The target was a LysR family transcriptional regulator from Comamonas thiooxydans.

Target sequence: MSKIDRVLRSNLKLRHLQLLVALDQFRHLGRAAEFLAVTQPAVSKTLAEVERMLGMVLFERSTRGTEPTAAGVSMVRFARSVLAGFERTRDEMAAEASGARGRTTKKQVRMQKSP

Starting antibody Fv, with VH and VL each numbered sequentially: VH: QVQLQQSDAELVKPGASVKISCKASGYTFTDHYMHWVKQKPEQGLEWIGYIYPGDGETKYNEKFKGKATLTADKSSSTAYMQLNSLTSEDSAVYFCKMLGLGYWGQGTTLTVSS VL: DIVMTQSQKFMSTSLGNRVSVTCKASQNISFAVAWFQQKPGQSPKTLIYSLSIYLSGVPDRFTGSGSGTDFTLTINNVQSEDLAEYFCQQLSSEPTTFGGGTKLEIK

Predicted starting complex, target first:
Amino acid sequence: MSKIDRVLRSNLKLRHLQLLVALDQFRHLGRAAEFLAVTQPAVSKTLAEVERMLGMVLFERSTRGTEPTAAGVSMVRFARSVLAGFERTRDEMAAEASGARGRTTKKQVRMQKSP
Amino acid sequence: QVQLQQSDAELVKPGASVKISCKASGYTFTDHYMHWVKQKPEQGLEWIGYIYPGDGETKYNEKFKGKATLTADKSSSTAYMQLNSLTSEDSAVYFCKMLGLGYWGQGTTLTVSS
Amino acid sequence: DIVMTQSQKFMSTSLGNRVSVTCKASQNISFAVAWFQQKPGQSPKTLIYSLSIYLSGVPDRFTGSGSGTDFTLTINNVQSEDLAEYFCQQLSSEPTTFGGGTKLEIK
């Protein structure tokens, strides 16, 4: 099992995928941080974590913007696909639950705990 | 915590200029974009532009180029929006806001009356 | 410019019901949408960014869904304090633009 295969199967979290797609969308650490509702240092730290896990640079940083590398393009494509599947599944499950009266407490993915 | 405190309501005559302030506290002013938004009761919300106080970078909605000028004073952690050549169409509530964490100023009501 | 359309200007419901506020973008904006609540006489309050990013202090009965061009804010178990106007905003391209708003009335 390659290092990349292990990281993709085990170590990546949803918040890592959200970060990668936001960085690709906005091409700017500050604007991505705005969308992710976190600070720019938190975005930088999380990106560094992902890059360290993979042993690959995913985004090249400059004073004016952030551009994906070839590996970054591949990882963003993967992340978009996973997040689309997550959204589709949640929507399908919510549609199933809409036939029941809203008395059931649902678990939520929580994004509020900051380092 | 984070607070965006805007200057008081303004009543002005057509043709004048005003400068609305937005004093930020509770975070590092130079590390976040400051956005400005116009709200009219019948026309909803319009984005005016932003400034990044760290380097002074600005971006404007084309609709507001020449109308609005965005500046920031790092030493006082205060963003400013100047509106020029005022007409009745400029009467609105103006907000400063941080897009990400959702903090909004309390709004500044501008009334342009002859 | 990207036009954001909220086709329902007014909605009326009862306490405890489930309501959905919809928003349509004039072109694909992927996931780059945010939702705001504005109570009468108050500043707007940001509720949700897509990708399951919820802001602090937002009740868990608020959920956002959709991608591409069609987006929905769902309020489960509507409470009296949810009397407000709800706006969507696209964050994909500049100028960032807002929907026209949907006023929720609670009977």

Every structure and every verdict of better or worse here was computed, and none was measured.

## Step 1: VH G100N

VH Gly100, in CDR-H3, only grazed target Glu34 and Ala37. Replacing it with asparagine left predicted binding about the same, so the starting design remained the parent. The new side chain packed against both residues, but the closer contact apparently added little.

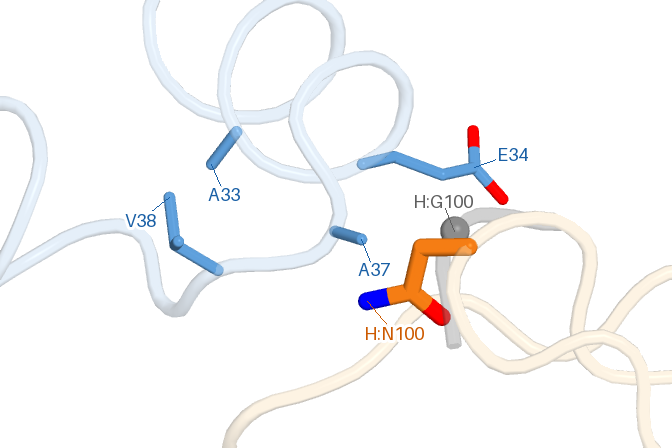
VH G100N, with the old residue in gray, the new one in orange and target Ala33, Glu34, Ala37 and Val38 in blue. Each close-up shows one of several predicted models, with close polar atoms joined by dashes; only those that persist from model to model count as bonds in the text.

## Step 2: VL E94D

VL Glu94, in CDR-L3, formed a salt bridge with target Arg31. The aspartate version was predicted to bind better and became the parent. The bridge survived, while VL Ile53 lost its packing on target Phe35. A shorter acid may hold the same charge pair with less flexibility to give up, though the contacts alone did not explain the gain.

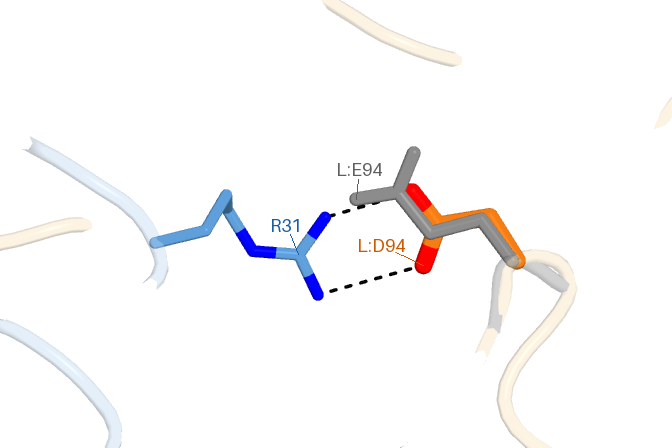
VL E94D beside target Arg31, with the old binder laid onto the new pose.

## Step 3: VH L101F

In the parent, VH Leu101 of CDR-H3 made only glancing contact with target Ala37. Phenylalanine was expected to make no real difference and was not kept. The ring packed on target Ala37 and Val38, and VL picked up contacts with target Gln25, Phe35 and Glu87. Why these brought no benefit was unclear.

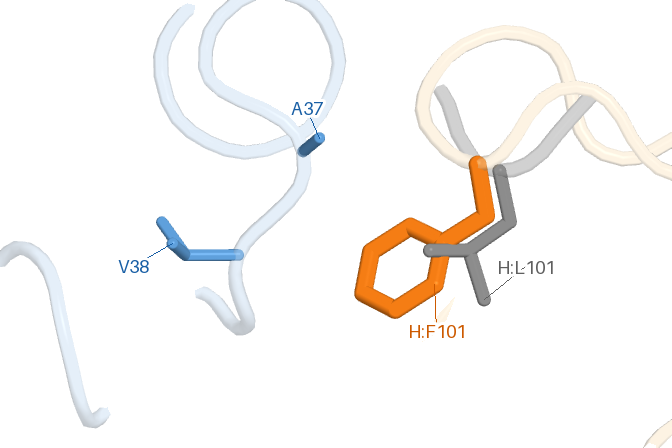
VH L101F with target Ala37 and Val38.

## Step 4: VL S30N

VL Ser30, in CDR-L1, was hydrogen bonded to target Arg80. With asparagine there, the design was predicted to bind about as well as the parent, which stayed in place. VL Asn30 instead packed against target Gln25 and hydrogen bonded to it, probably an even exchange of polar partners.

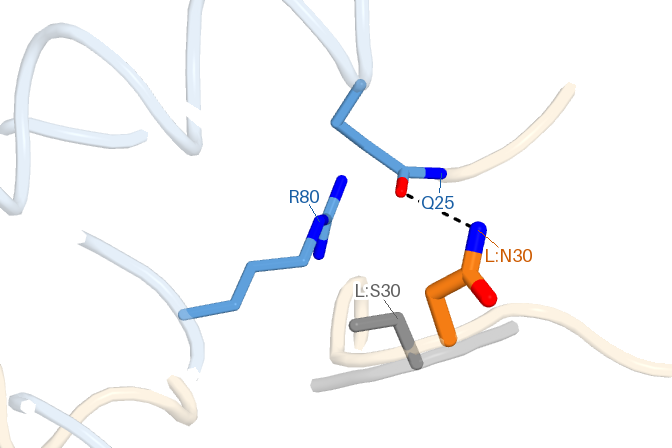
VL S30N with target Gln25 and Arg80.

## Step 5: VH Y33W

VH Tyr33, in CDR-H1, lay against target Gly30, Arg31 and Glu34. Tryptophan was expected to hurt binding and was dropped. The mutant could not be placed reliably on the target, so its contacts were unknown. One possibility is that the larger indole did not fit where tyrosine had rested against the helix.

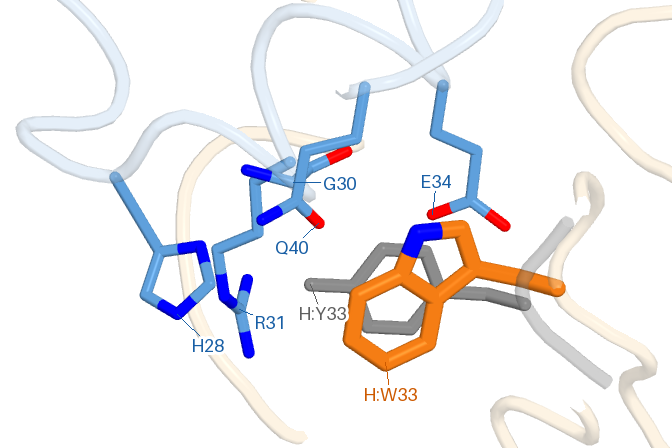
VH Y33W with target His28, Gly30, Arg31, Glu34 and Gln40.

## Step 6: VL S30G

This mutation removed the VL Ser30 hydroxyl that bonded to target Arg80. Predicted binding was essentially unchanged, and serine stayed. Glycine only brushed target Gln25, while the VL Ile29 backbone gained a hydrogen bond to that residue and VL Ala32 packed on target Phe26. Together with step 4, this suggested that the bond to target Arg80 was dispensable.

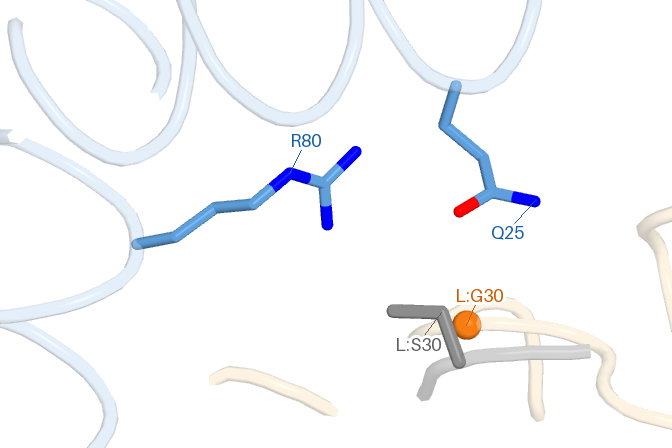
VL S30G with target Gln25 and Arg80.

## Step 7: VL Y49K

The framework residue VL Tyr49 sat at the edge of contact with target Phe35. Lysine was expected to help, and it was carried forward. In a shifted pose, it packed on target Phe35 and hydrogen bonded to the backbone of target Glu34 and Phe35, while VH Leu101 settled against target Ala37. Carbonyls near the end of a helix often lack partners, so a long side chain tipped with a positive charge plausibly suited this spot.

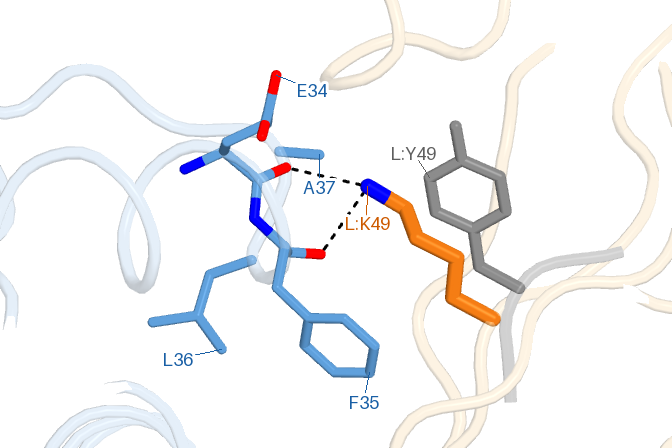
VL Y49K with target Glu34, Phe35, Leu36 and Ala37.

## Step 8: VL F31I

VL Phe31, in CDR-L1, packed against target Val21, Gln25 and Phe35. The prediction for isoleucine was level with the parent, so it was not adopted. The pose shifted, and the smaller side chain still reached target Gln25 and Phe35. Target Gln25 gained a hydrogen bond with the VL Ile29 backbone and lost one with VL Ser92, so gains and losses may have cancelled.

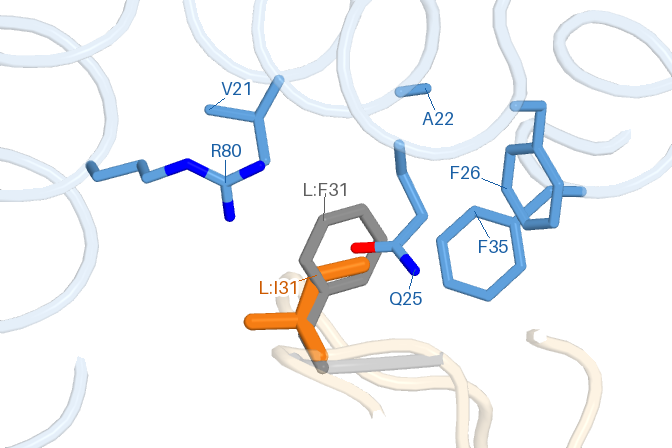
VL F31I with target Val21, Gln25, Phe26 and Phe35.

## Step 9: VL L51F

VL Leu51, in CDR-L2, rested on target Phe35 and hydrogen bonded through its backbone to target Gln18. Phenylalanine was expected neither to help nor to hurt, and leucine stayed. The ring spread across target Gln18, Val21, Phe35, Leu36 and Leu83. However, the pose moved, the backbone bond disappeared and VL Phe31 traded its earlier partners for target Leu83. The two VL rings may have competed for one hydrophobic patch.

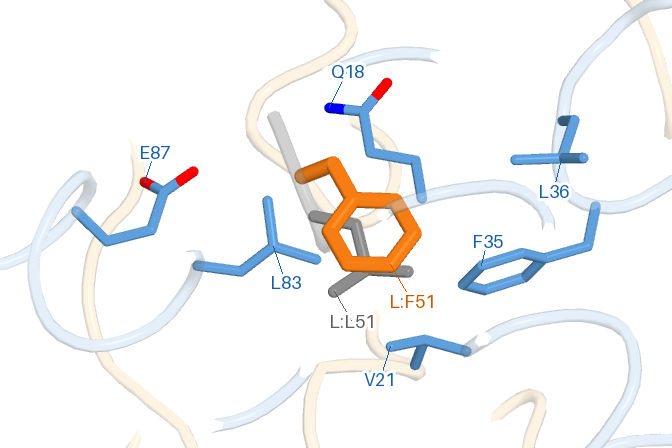
VL L51F with target Gln18, Val21, Phe35, Leu36 and Leu83.

## Step 10: VL F31N

Here a small polar amide replaced the VL Phe31 ring that lay on target Val21, Gln25 and Phe35. Predicted binding held steady, and the parent was retained. Asparagine only skimmed target Phe35 and Glu87 in a shifted pose, and VL Leu51 lost its backbone bond to target Gln18. Hydrophobic packing from VL position 31 therefore seemed to be optional.

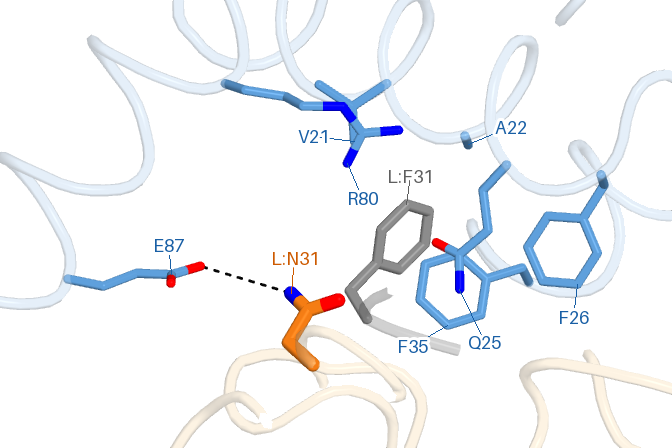
VL F31N with target Val21, Gln25, Phe35 and Glu87.

## Step 11: VH Y33D/VL I29Y

VH Tyr33 packed on target Gly30, Arg31 and Glu34, whereas VL Ile29, in CDR-L1, hardly reached target Gln25. The double mutant was predicted to bind far worse and was discarded. It took a different pose, with VH Asp33 grazing target Gly30 and Gln40, and VL Tyr29 packing on target Arg27 and bonding to target Glu67. Losing the ring and putting an acid near target Glu34 was a plausible cause, but neither mutation was tested alone.

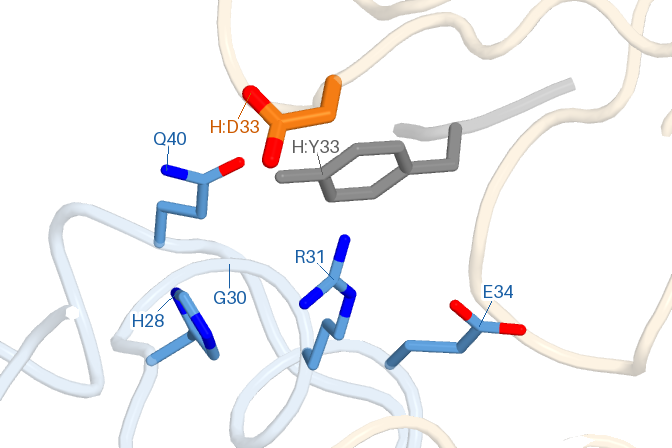
VH Y33D with target His28, Gly30, Arg31, Glu34 and Gln40.

## Step 12: VH D31S/VL I29S

VH Asp31, in CDR-H1, packed on target Thr39, and VL Ile29 had only its marginal contact with target Gln25. Together the serines were expected to help, and this design became the parent. Neither made lasting contact with the target. The pose shifted, bringing VL Ala32 onto target Phe26 and Phe35 and VL Leu51 onto target Gln18, while VH Leu101 and VL Phe31 lost packing. Smaller side chains may have let the Fv seat differently, though the credit could not be divided.

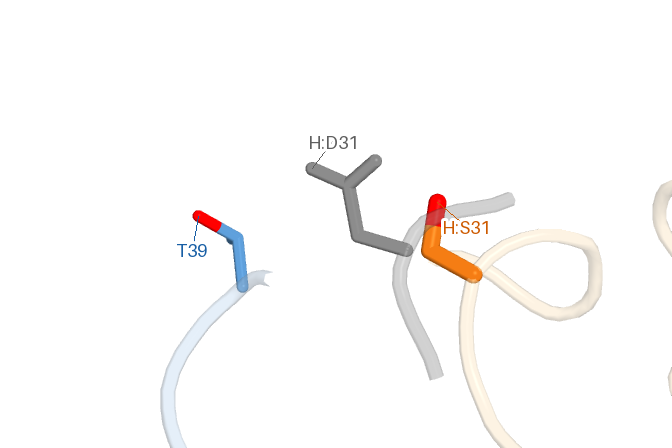
VH D31S beside target Thr39.

## Step 13: VL S29Q/F31I

In this parent, VL Ser29 had no steady partner, and VL Phe31 hydrogen bonded through its backbone to target Gln25. The mutant was predicted to bind better, and both mutations were carried forward. VL Gln29 likewise found no steady partner, and VL Ile31 kept the backbone bond. As the pose shifted, VL Ile53 took over from VL Leu51 in packing on target Gln18. These contacts did not explain the gain. F31I had been neutral on an earlier parent, so the glutamine, the pairing or the new background could have mattered.

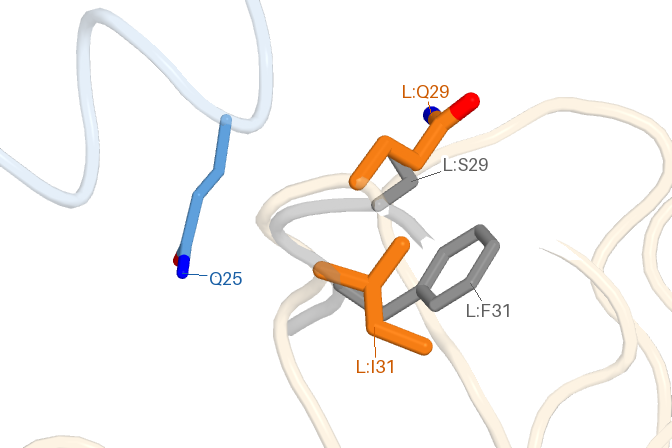
VL S29Q/F31I with target Gln25.

## Step 14: VL K49Y/S92N

VL Lys49 packed on target Phe35 and bonded to its backbone, while VL Ser92, in CDR-L3, sat against target Gln25 and Phe26. This pair was expected to hurt badly and was rejected. Tyrosine kept the packing but lost the hydrogen bond. VL Asn92 bonded to target Gln25 but left target Phe26, and VL Ile31, Ala32 and Leu51 all lost contacts. Step 7 suggested that removing the lysine contributed, and the asparagine may also have crowded its neighbours.

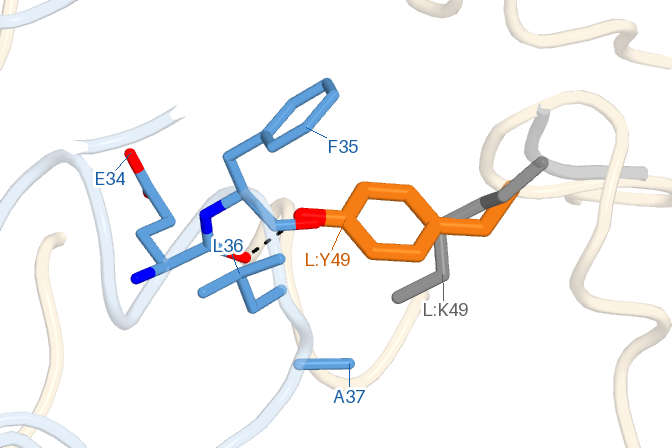
VL K49Y with target Glu34, Phe35, Leu36 and Ala37, with the old binder laid onto the new pose.

## Step 15: VH Y50A/VL S50V

VH Tyr50, in CDR-H2, packed on target Arg31, and VL Ser50, in CDR-L2, lightly touched target Phe35. Predicted binding fell sharply, so the parent stood. VH Ala50 had no stable contact, and VL Val50 only grazed target Phe35 and Glu87. In the shifted pose, VH Tyr33 came off target Gly30 and Arg31, and the positive charge of VH Lys59 lay close to that arginine. Disrupting the arginine's surroundings was a likely cause, although the valine could have contributed too.

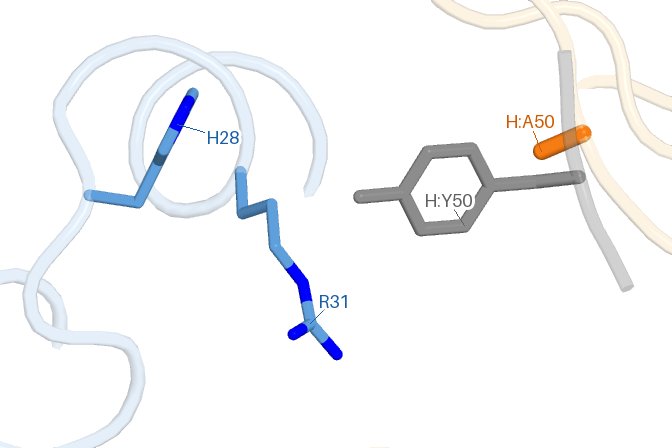
VH Y50A with target His28 and Arg31.

## Step 16: VH H35Y/VL D94E

VH His35, in CDR-H1, packed on target Glu34 and hydrogen bonded to it, and VL Asp94 was paired with target Arg31. The combination was predicted to bind worse and was not kept. VH Tyr35 lost the glutamate and scarcely reached the arginine, while VL Glu94 preserved the salt bridge. New hydrogen bonds from the VH Gly100 backbone to target Glu34 and from VL Tyr54 to target Arg90 apparently did not compensate. Since D94E reversed step 2, the loss could not be pinned on the histidine mutation.

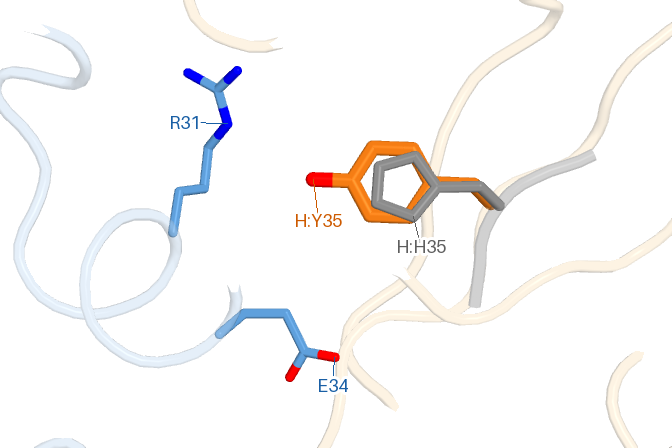
VH H35Y with target Arg31 and Glu34.

## Step 17: VH L99V/VL S92Y

VH Leu99, in CDR-H3, rested on target Glu34, and VL Ser92 on target Gln25 and Phe26. The mutant was predicted to bind much worse, leaving the parent unchanged. Valine still packed on target Glu34, but tyrosine kept only target Gln25. Backbone bonds from VL Ile31 to target Gln25 and from VL Leu91 to target Arg31 disappeared, as did the packing of VL Ile53 on target Gln18. As in step 14, extra bulk at VL position 92 may have been disruptive, but neither step isolated it.

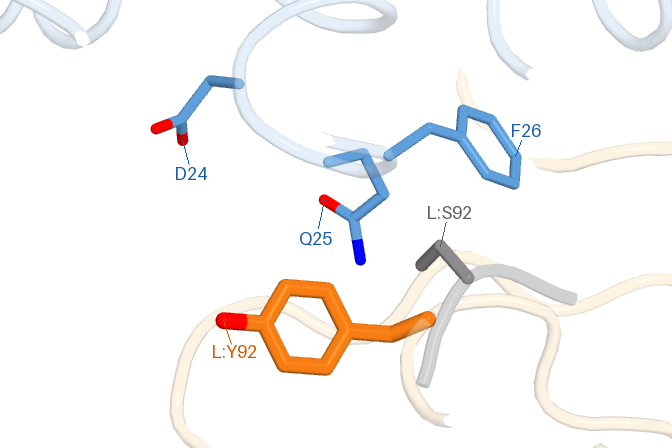
VL S92Y with target Asp24, Gln25 and Phe26.

## The resulting design

The best design came from step 13 and was predicted to bind far better than the start, with a confidently modelled interface. Relative to the starting Fv, it carried VH D31S and VL I29Q/F31I/Y49K/E94D.

Final sequence: VH: QVQLQQSDAELVKPGASVKISCKASGYTFTSHYMHWVKQKPEQGLEWIGYIYPGDGETKYNEKFKGKATLTADKSSSTAYMQLNSLTSEDSAVYFCKMLGLGYWGQGTTLTVSS VL: DIVMTQSQKFMSTSLGNRVSVTCKASQNQSIAVAWFQQKPGQSPKTLIKSLSIYLSGVPDRFTGSGSGTDFTLTINNVQSEDLAEYFCQQLSSDPTTFGGGTKLEIK

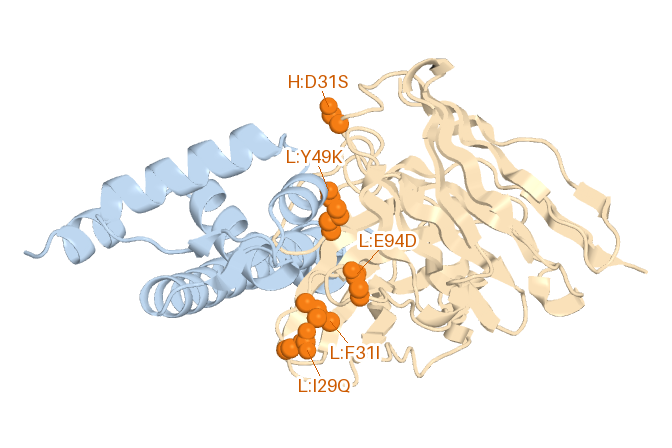
The whole final complex, with the target in pale blue, the binder in pale orange and the side chains that differ from the start as orange spheres.

## What this target wants from a binder

Around target Arg31 and Glu34, the predictions favored a short acid at VL position 94 and tyrosine at VH position 33, accompanied by packing from VH Tyr50 and Leu99 and a hydrogen bond from VH His35. At the end of that helix, they favored lysine at VL position 49, reaching the backbone of target Phe35.

In the favored model, VL Ala32, Leu51, Ile53 and Leu91 covered the hydrophobic patch of target Val21, Phe26, Phe35 and Leu36. Hydrogen bonds lined its rim, from VL Ser30 and the VL Ile31 backbone to target Gln25, and from VL Ser52 to target Glu87 and Arg90. VL positions 30 and 31 tolerated varied side chains, and phenylalanine at VL position 51 or VH position 101 added contact without predicted benefit.

The predictions argued against tryptophan at VH position 33. Less certainly, because these mutations came in pairs, they also argued against putting an acid there, removing the VH Tyr50 ring, replacing VH His35 with tyrosine or enlarging VL Ser92.